Reading the interface of a minibinder for a YdhG-like protein

The target is a YdhG-like domain-containing protein from Lentilactobacillus, and the sequence used may be just one domain of it.

Target sequence: MPKKPSVRNFNEYVSISAPGAQPLLIGLRNQILSETESVSETISWSQPFFVLPDKKISTSAYKDHVSLQTSLDLTDSITSQAKAAGYTTGQKRLNIKFDQELPTQIISEIIKQSANP

The site spans several strands and their neighboring loops. An 88-residue minibinder meets it mainly through its first two helices.

Starting binder: SEHKSDDDIDEQVSMVVDEAKYIYRKEGSVKAMAEYAYYVLSNMGVDIDVSEVKRSFRTAYEESGGDADAAFAVLFDVFKAAVLAALQ

Predicted complex (target, then binder):
């Protein structure tokens, strides 16, 4: 099994990500940092984490999308908004394809959920 | 070095299951799903046996009368075991 290069920080993660993922990752980070007050950044599981007092948010890039993942199940409200706007979700995550814009209002609700659990 | 709680592990395994579901719904292929799960776990430094993933999914799918959700519940356990082994 081939070994992946070590990632030490967010900028290194972005640099090894697919070109289509890079602006989405940067935009997600900017929004998380702008909408939280007590957040620290780290690399865990070879991906970026944004550690809040009680919860964590992570971002990851795949072959055709970027994901924003939380420690909490997404609410039915968030999932319904995402589906109506053309985004897919998992139990604890929002997926954003490379040809989609960041759904800033939905992302803000997810950040609020993690910051105020 | 960072300590990983059981909740931290379950969160990451849930992400792998969600990615596997994403591909399964998109492509309708157990093989494609299992190979993609391998890719996702490899990004986390975790190794799995693609043949075991396919067999476990198909067995659970058949035993449940064609219930993909039941099959993914079994894959959660398979992926969690792989993650735990990689952390030792």
């Amino acid at each position: 099994m081939p070994k992946k290069p070590s990632v030490r920080n967010f900028n290194e993660y972005v640099s090894i990500s697919a070109p289509g993922a890079q602006p989405l990752l940067i935009g997600l980070r900017n929004q998380i940092l702008s909408e939280t007050e007590s957040v620290s950044e780290t690399i865990s599981w070879s991906q970026p984490f944004f550690v809040l007092p009680d919860k964590k948010i992570s971002t990851s890039a795949y072959k055709d999308h970027v994901s924003l993942q939380t420690s909490l199940d997404l609410t039915d409200s968030i999932t319904s908004q995402a589906k109506a706007a053309g985004y897919t979700t998992g139990q604890k995550r929002l997926n954003i394809k490379f040809d989609q814009e960041l759904p800033t209002q939905i992302i803000s609700e997810i950040i609020k959920q993690s910051a105020n659990p | 070095s960072e300590h990983k709680s059981d909740d931290d592990i379950d969160e990451q395994v849930s992400m792998v299951v969600d990615e596997a579901k994403y591909i399964y719904r998109k492509e309708g292929s157990v093989k494609a799903m299992a190979e993609y799960a391998y890719y996702v776990l490899s990004n986390m430094g975790v190794d799995i046996d693609v043949s075991e993933v396919k067999r476990s999914f198909r067995t659970a799918y058949e035993e449940s009368g064609g219930d993909a959700d039941a099959a993914f519940a079994v894959l959660f356990d398979v992926f969690k075991a792989a993650v735990l082994a990689a952390l030792q």

All structures and outcomes here come from computation, and none from an assay. Each round is compared with the parent sequence, meaning the best design so far.

Round 1 makes Y39T in helix 2. The binder's Tyr39 rests against the target's Tyr62 and Lys63 and hydrogen-bonds to the Lys63 backbone. What happens with a smaller side chain?

Prediction: The modelled interface deteriorates, and the parent sequence stays. Thr39 keeps no steady contact, probably because it is too short, and two backbone hydrogen bonds from helix 1 also disappear.

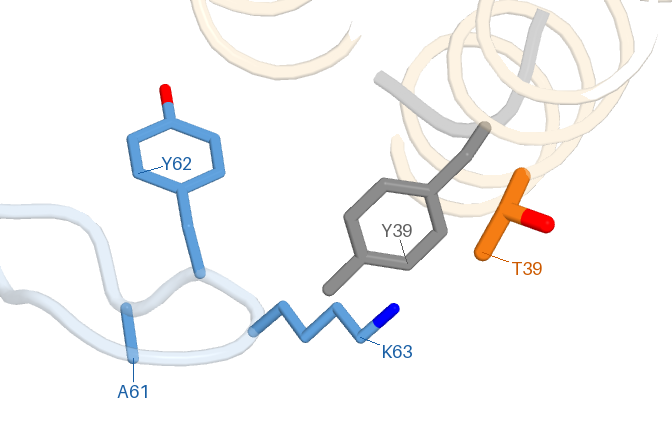
Y39T beside the target's Tyr62 and Lys63, with the old side chain gray, the new one orange and target residues blue. In every panel, a dashed line is a polar contact in that particular model; only those that persist from model to model count as bonds in the text.

Round 2 combines E19D+L87N. The binder's Glu19, in helix 1, lies against the target's Tyr62, hydrogen-bonds to His65 and forms a salt bridge with Arg93. Its Leu87, in helix 4, touches the target's Trp45. How do a shorter acid and a polar amide fare?

Prediction: The pair is strongly disfavored by the calculation, which cannot place the binder reliably. Lost reach at 19 or lost hydrophobic contact at 87 could be responsible.

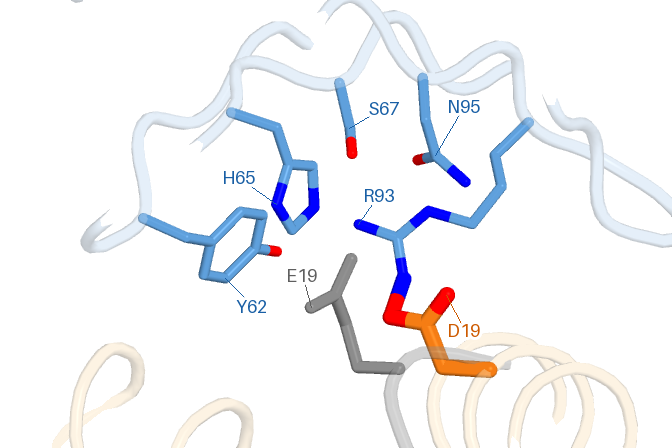
E19D near the target's Tyr62, His65 and Arg93.

Round 3 tries Q12R+S14I in helix 1. The binder's Gln12 sits against the target's Trp45 and hydrogen-bonds to Gln47, while its Ser14 only grazes the target's Gln91. What do larger side chains do?

Prediction: Predicted affinity is essentially unchanged, so neither mutation is kept. Arg12 retains the old contacts and reaches the target's Phe49 and Ser58, and Ile14 meets the target's Gln91 and Lys92. The added contacts bring no evident gain.

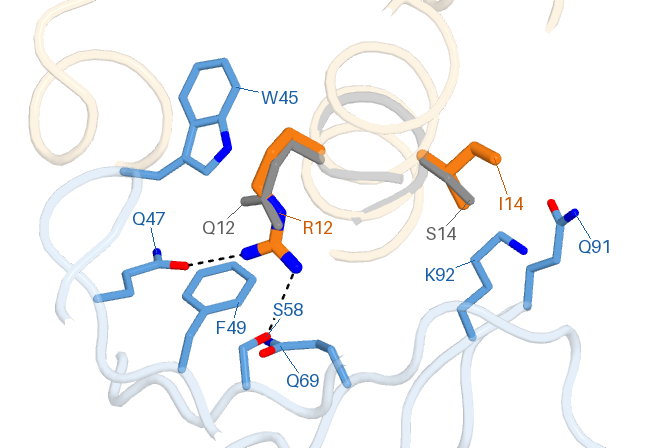
Q12R+S14I with the target's Trp45, Gln47, Phe49, Ser58, Gln91 and Lys92.

Round 4 makes E2D+E19D. The binder's Glu2, in its opening loop, hydrogen-bonds to the target's Ser44 and pairs with Lys56, while its Glu19 engages the target's Tyr62, His65 and Arg93. Does length matter when charge is preserved?

Prediction: This variant is predicted to bind much worse. Asp2 has no steady partner, and Asp19 keeps the salt bridge to the target's Arg93 but loses Tyr62 and His65. Shorter reach is a plausible cause at either position.

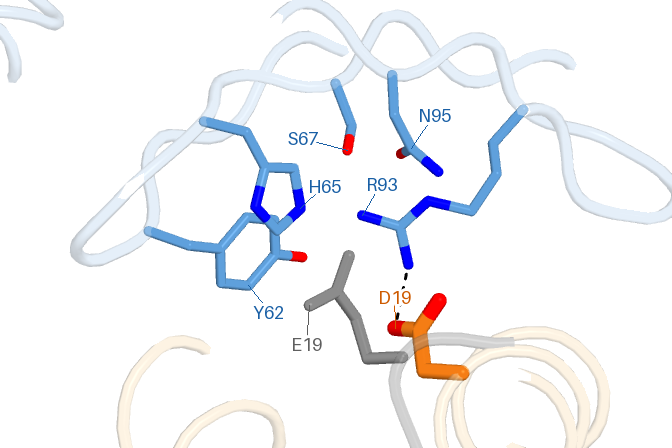
E19D with the target's Tyr62, His65 and Arg93.

Round 5 brings D8E+Q12K to helix 1. The binder's Asp8 forms a salt bridge with the target's Lys56, and its Gln12 contacts the target's Trp45 and Gln47. What follows from a longer acid and a new positive charge?

Prediction: Predicted affinity falls, and the pair is dropped. Both new residues keep the old partners, although the binder's Asp47 leaves the target's Met1. The contacts offer no clear explanation.

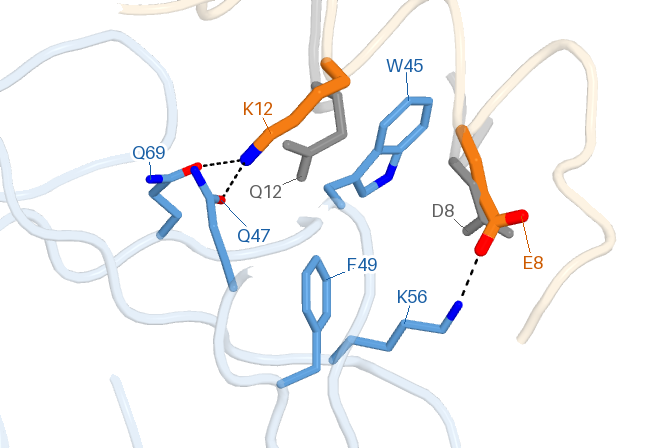
D8E+Q12K near the target's Trp45, Gln47 and Lys56.

Round 6 tests V40W in helix 2, where the binder's Val40 touches the target's Tyr62. How does a large aromatic ring suit this spot?

Prediction: The calculation strongly disfavors it and finds no dependable binding arrangement. Tryptophan may be too bulky for the space between the proteins.

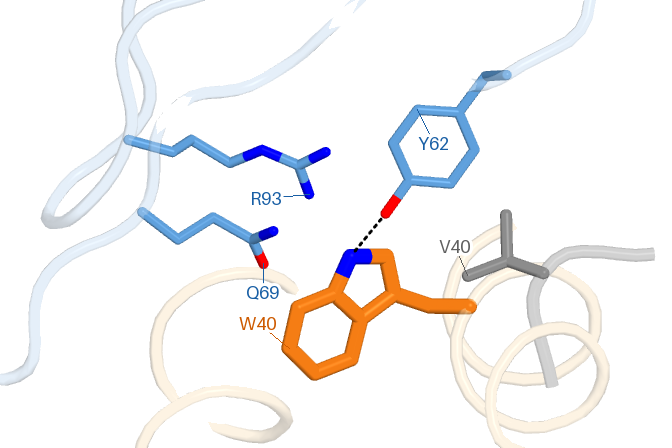
V40W with the target's Tyr62, Gln69 and Arg93.

Round 7 makes E11Q in helix 1. The binder's Glu11 lies against the target's Ser71 and Lys92 and has a backbone hydrogen bond to Gln69. What does removing its charge do?

Prediction: The modelled interface improves, and E11Q enters the parent sequence. Gln11 touches the target's Gln69 and Lys92 and hydrogen-bonds to the Thr70 backbone. An amide can donate a hydrogen bond to a backbone carbonyl, which a carboxylate cannot, and that may explain the gain. Nearby, the binder's Gln12 loses its bond to the target's Gln47.

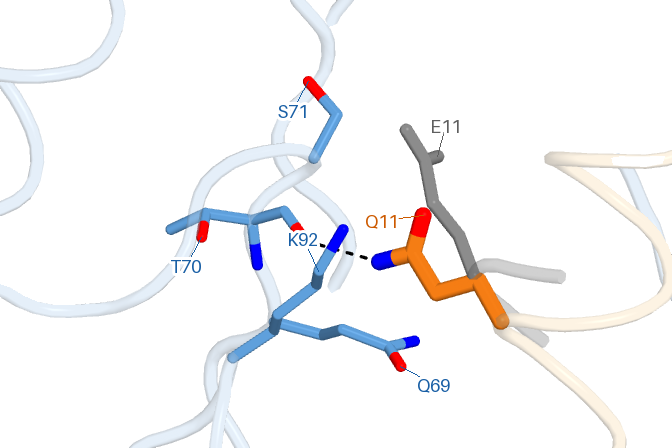
E11Q among the target's Gln69, Thr70, Ser71 and Lys92.

Round 8 tries Q12L. The binder's Gln12 now simply leans on the target's Trp45. How does a hydrophobic replacement compare?

Prediction: Predicted affinity falls sharply, so Gln12 stays. Leu12 still touches the target's Trp45, but the binder's Ile9 loses that ring, and its Gln11 loses the target's Gln69 and Lys92. Branched, nonpolar leucine may sit awkwardly in these partly polar surroundings.

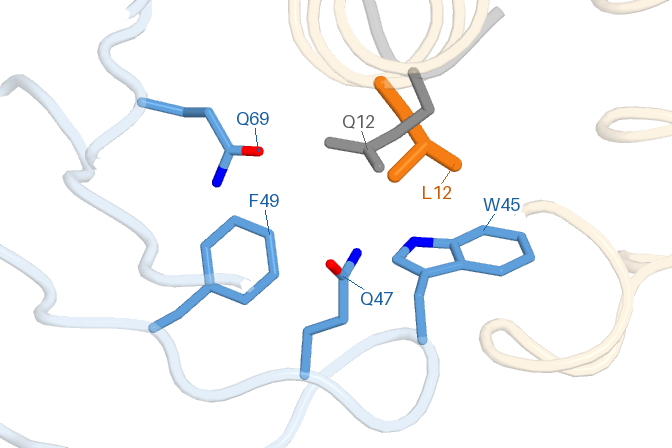
Q12L near the target's Trp45, Gln47, Phe49 and Gln69.

Round 9 tests E19L. The binder's Glu19 has both close packing and polar bonds among the target's Tyr62, His65 and Arg93. What happens with a side chain that offers packing alone?

Prediction: The mutation is heavily disfavored, and the model cannot settle on a complex. Leucine can form neither the hydrogen bond nor the salt bridge, which suggests that polar chemistry matters here.

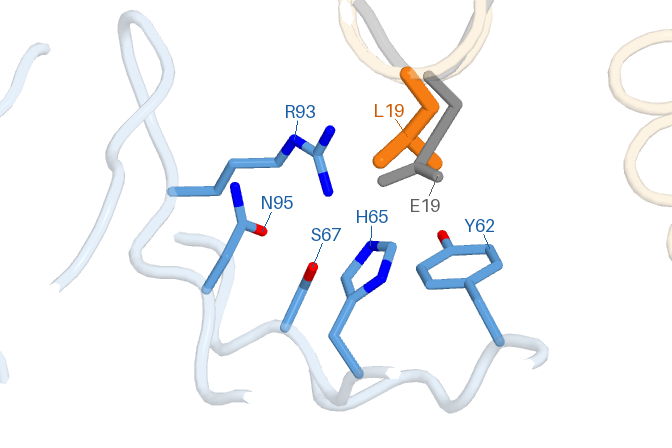
E19L laid onto the earlier design's pose, with the target's Tyr62, His65 and Arg93.

Round 10 combines Q12R+V40E. The binder's Gln12 touches the target's Trp45, and its Val40 touches the target's Tyr62. What comes of adding a positive and a negative charge?

Prediction: Predicted affinity rises, and both mutations join the parent sequence. The binder shifts its pose. Arg12 lies against the target's Trp45 and hydrogen-bonds to Gln47, while Glu40 forms a salt bridge with the target's Lys4. That lysine is also close to Arg12, so Glu40 may offset their repulsion. The binder's Gln11 gains a bond to the target's Lys56 backbone. Neither mutation is tested alone, so the credit belongs to the pair.

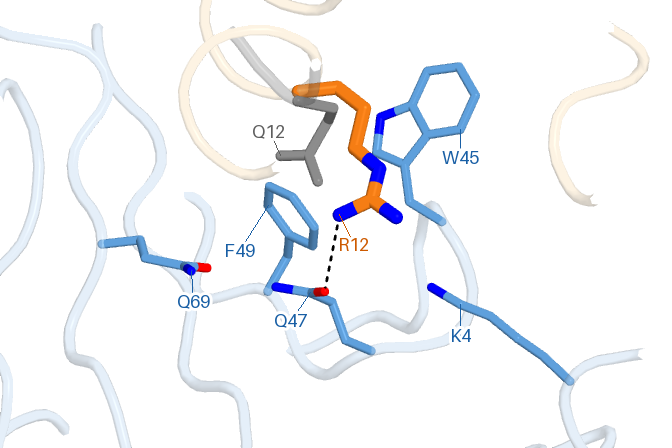
Q12R with the target's Lys4, Trp45 and Gln47.

Round 11 makes K4H+E19Q. The binder's own Lys4, in its opening loop, hydrogen-bonds to the target's Ser44 and touches Trp45. Its Glu19 still engages the target's Tyr62, His65 and Arg93. What if both give up their charge?

Prediction: The design is predicted to bind worse and is set aside. His4 keeps only the target's Trp45. Gln19 keeps its partners, but the salt bridge to the target's Arg93 becomes a neutral hydrogen bond, probably a weaker link.

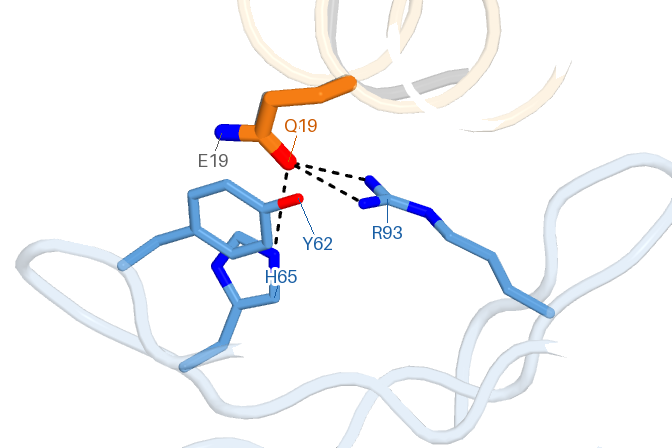
E19Q beside the target's Tyr62, His65 and Arg93.

Round 12 pairs E19Q+Y36F. The binder's Glu19 carries the salt bridge to the target's Arg93, and its Tyr36, in helix 2, just brushes the target's Tyr62. How does trimming a hydroxyl combine with the amide?

Prediction: The modelled interface deteriorates greatly, and the parent sequence stands. Phe36 settles against the target's Tyr62, but Gln19 again lacks the salt bridge. Either change may contribute.

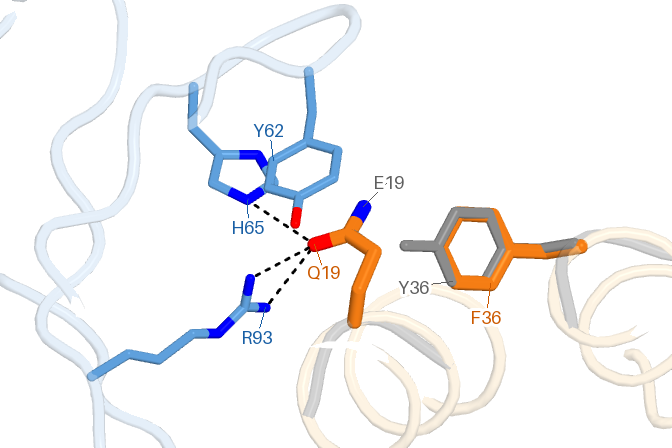
E19Q+Y36F around the target's Tyr62, His65 and Arg93.

Round 13 tries Q11E+R12G. The binder's Gln11 bonds to the backbone of the target's Lys56 and Thr70, and its Arg12 contacts the target's Trp45 and Gln47. What results from restoring the acid and removing the neighboring side chain?

Prediction: A large fall in predicted affinity rules the pair out. Glu11 gains a salt bridge with the target's Lys56 but loses the bond to Thr70, and Gly12 scarcely reaches Trp45. Those losses, along with glycine's tendency to loosen helices, probably outweigh the new charge pair.

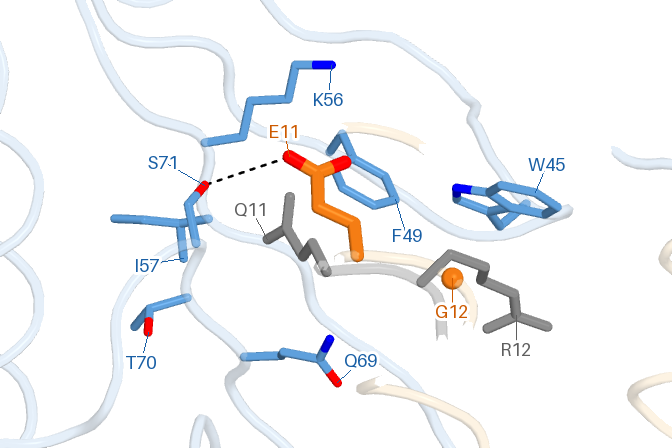
Q11E+R12G with the target's Trp45, Lys56, Gln69, Thr70 and Ser71.

Round 14 combines Y36F+T59E. The binder's Tyr36 grazes the target's Tyr62, and its Thr59, in helix 3, has no lasting target contact. Do these outlying positions matter?

Prediction: The calculation disfavors the pair, and neither is kept. Phe36 meets the target's Tyr62, while Glu59 finds no steady partner. These contacts do not account for the decline.

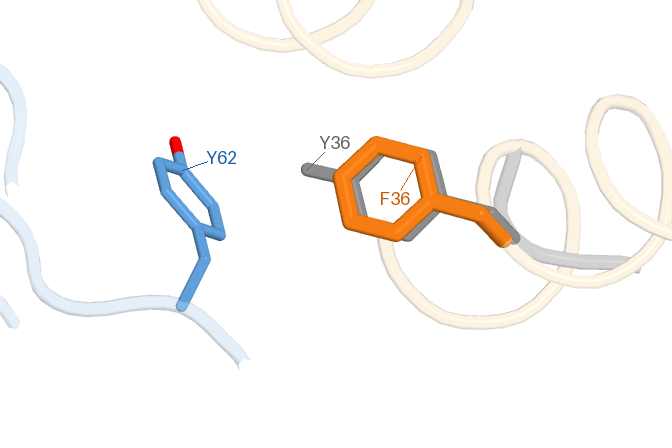
Y36F beside the target's Tyr62.

Round 15 tests K4H alone. The binder's Lys4 contacts the target's Ser44 and Trp45. What does histidine do by itself?

Prediction: Predicted affinity holds about level, and Lys4 stays. His4 touches the target's Trp45 without bonding to Ser44, so that bond seems dispensable. This points to E19Q as the likely cause of the loss in round 11.

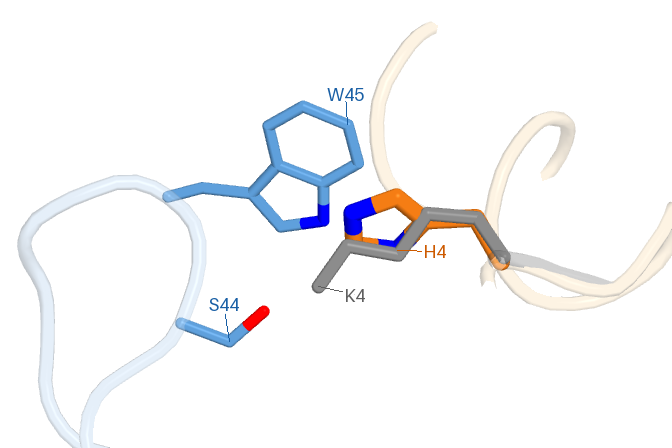
K4H with the target's Ser44 and Trp45.

Round 16 makes D8E+E19Q. The binder's Asp8 pairs with the target's Lys56, and its Glu19 with the target's Arg93. What happens when one acid is lengthened and the other neutralized?

Prediction: The variant is predicted to bind far worse and is not kept. Glu8 retains its salt bridge and also touches the target's Trp45, while Gln19 has only neutral bonds and packing. The missing charge probably contributes, although D8E also appeared in a disfavored pair earlier.

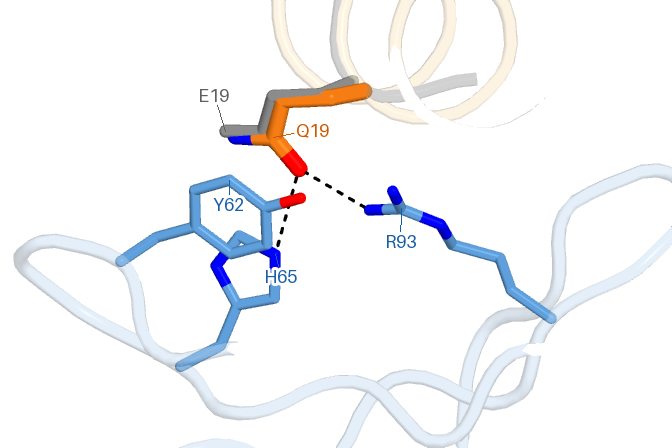
E19Q among the target's Tyr62, His65 and Arg93.

The best design is the one from round 10, carrying E11Q+Q12R+V40E. It is predicted to bind far better than the starting binder, and its interface is modelled with confidence.

Final binder: SEHKSDDDIDQRVSMVVDEAKYIYRKEGSVKAMAEYAYYELSNMGVDIDVSEVKRSFRTAYEESGGDADAAFAVLFDVFKAAVLAALQ

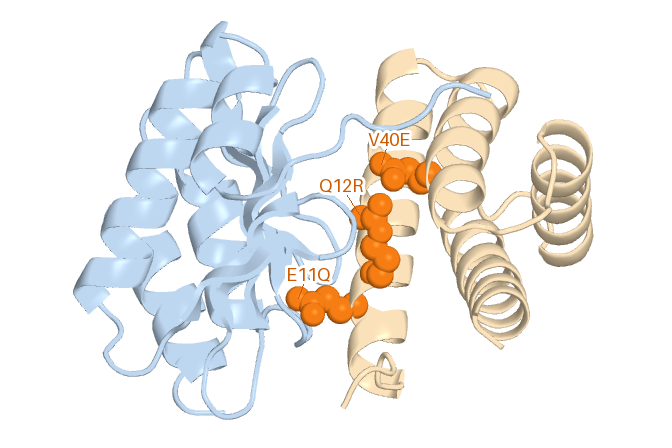
The whole final complex, with the target pale blue, the binder pale orange and side chains that differ from the start as orange spheres.

For this target, the predictions favor a binder whose first helix carries most of the interface. Position 19 wants glutamate, long enough to reach the target's Tyr62 and His65 and charged to pair with Arg93. Every variant that changes it is disfavored. Position 11 favors a neutral amide that can bond to the target's backbone. Arginine at 12, against the target's Trp45 and Gln47, is favored together with glutamate at 40, which pairs with the target's Lys4.

The final model also uses the binder's Asp8 against the target's Lys56, and Tyr39 against the target's N-terminal segment. The binder's Asp18 along the target's Gly90 to Arg93, and its Tyr22 and Lys26 at the target's Asp64, complete the main contacts but are untested. The predictions argue against leucine at 12 or 19, tryptophan at 40 and, in the starting pose, threonine at 39. Glycine at 12, glutamate at 8 and phenylalanine at 36 appear only in disfavored pairs, so they call for caution.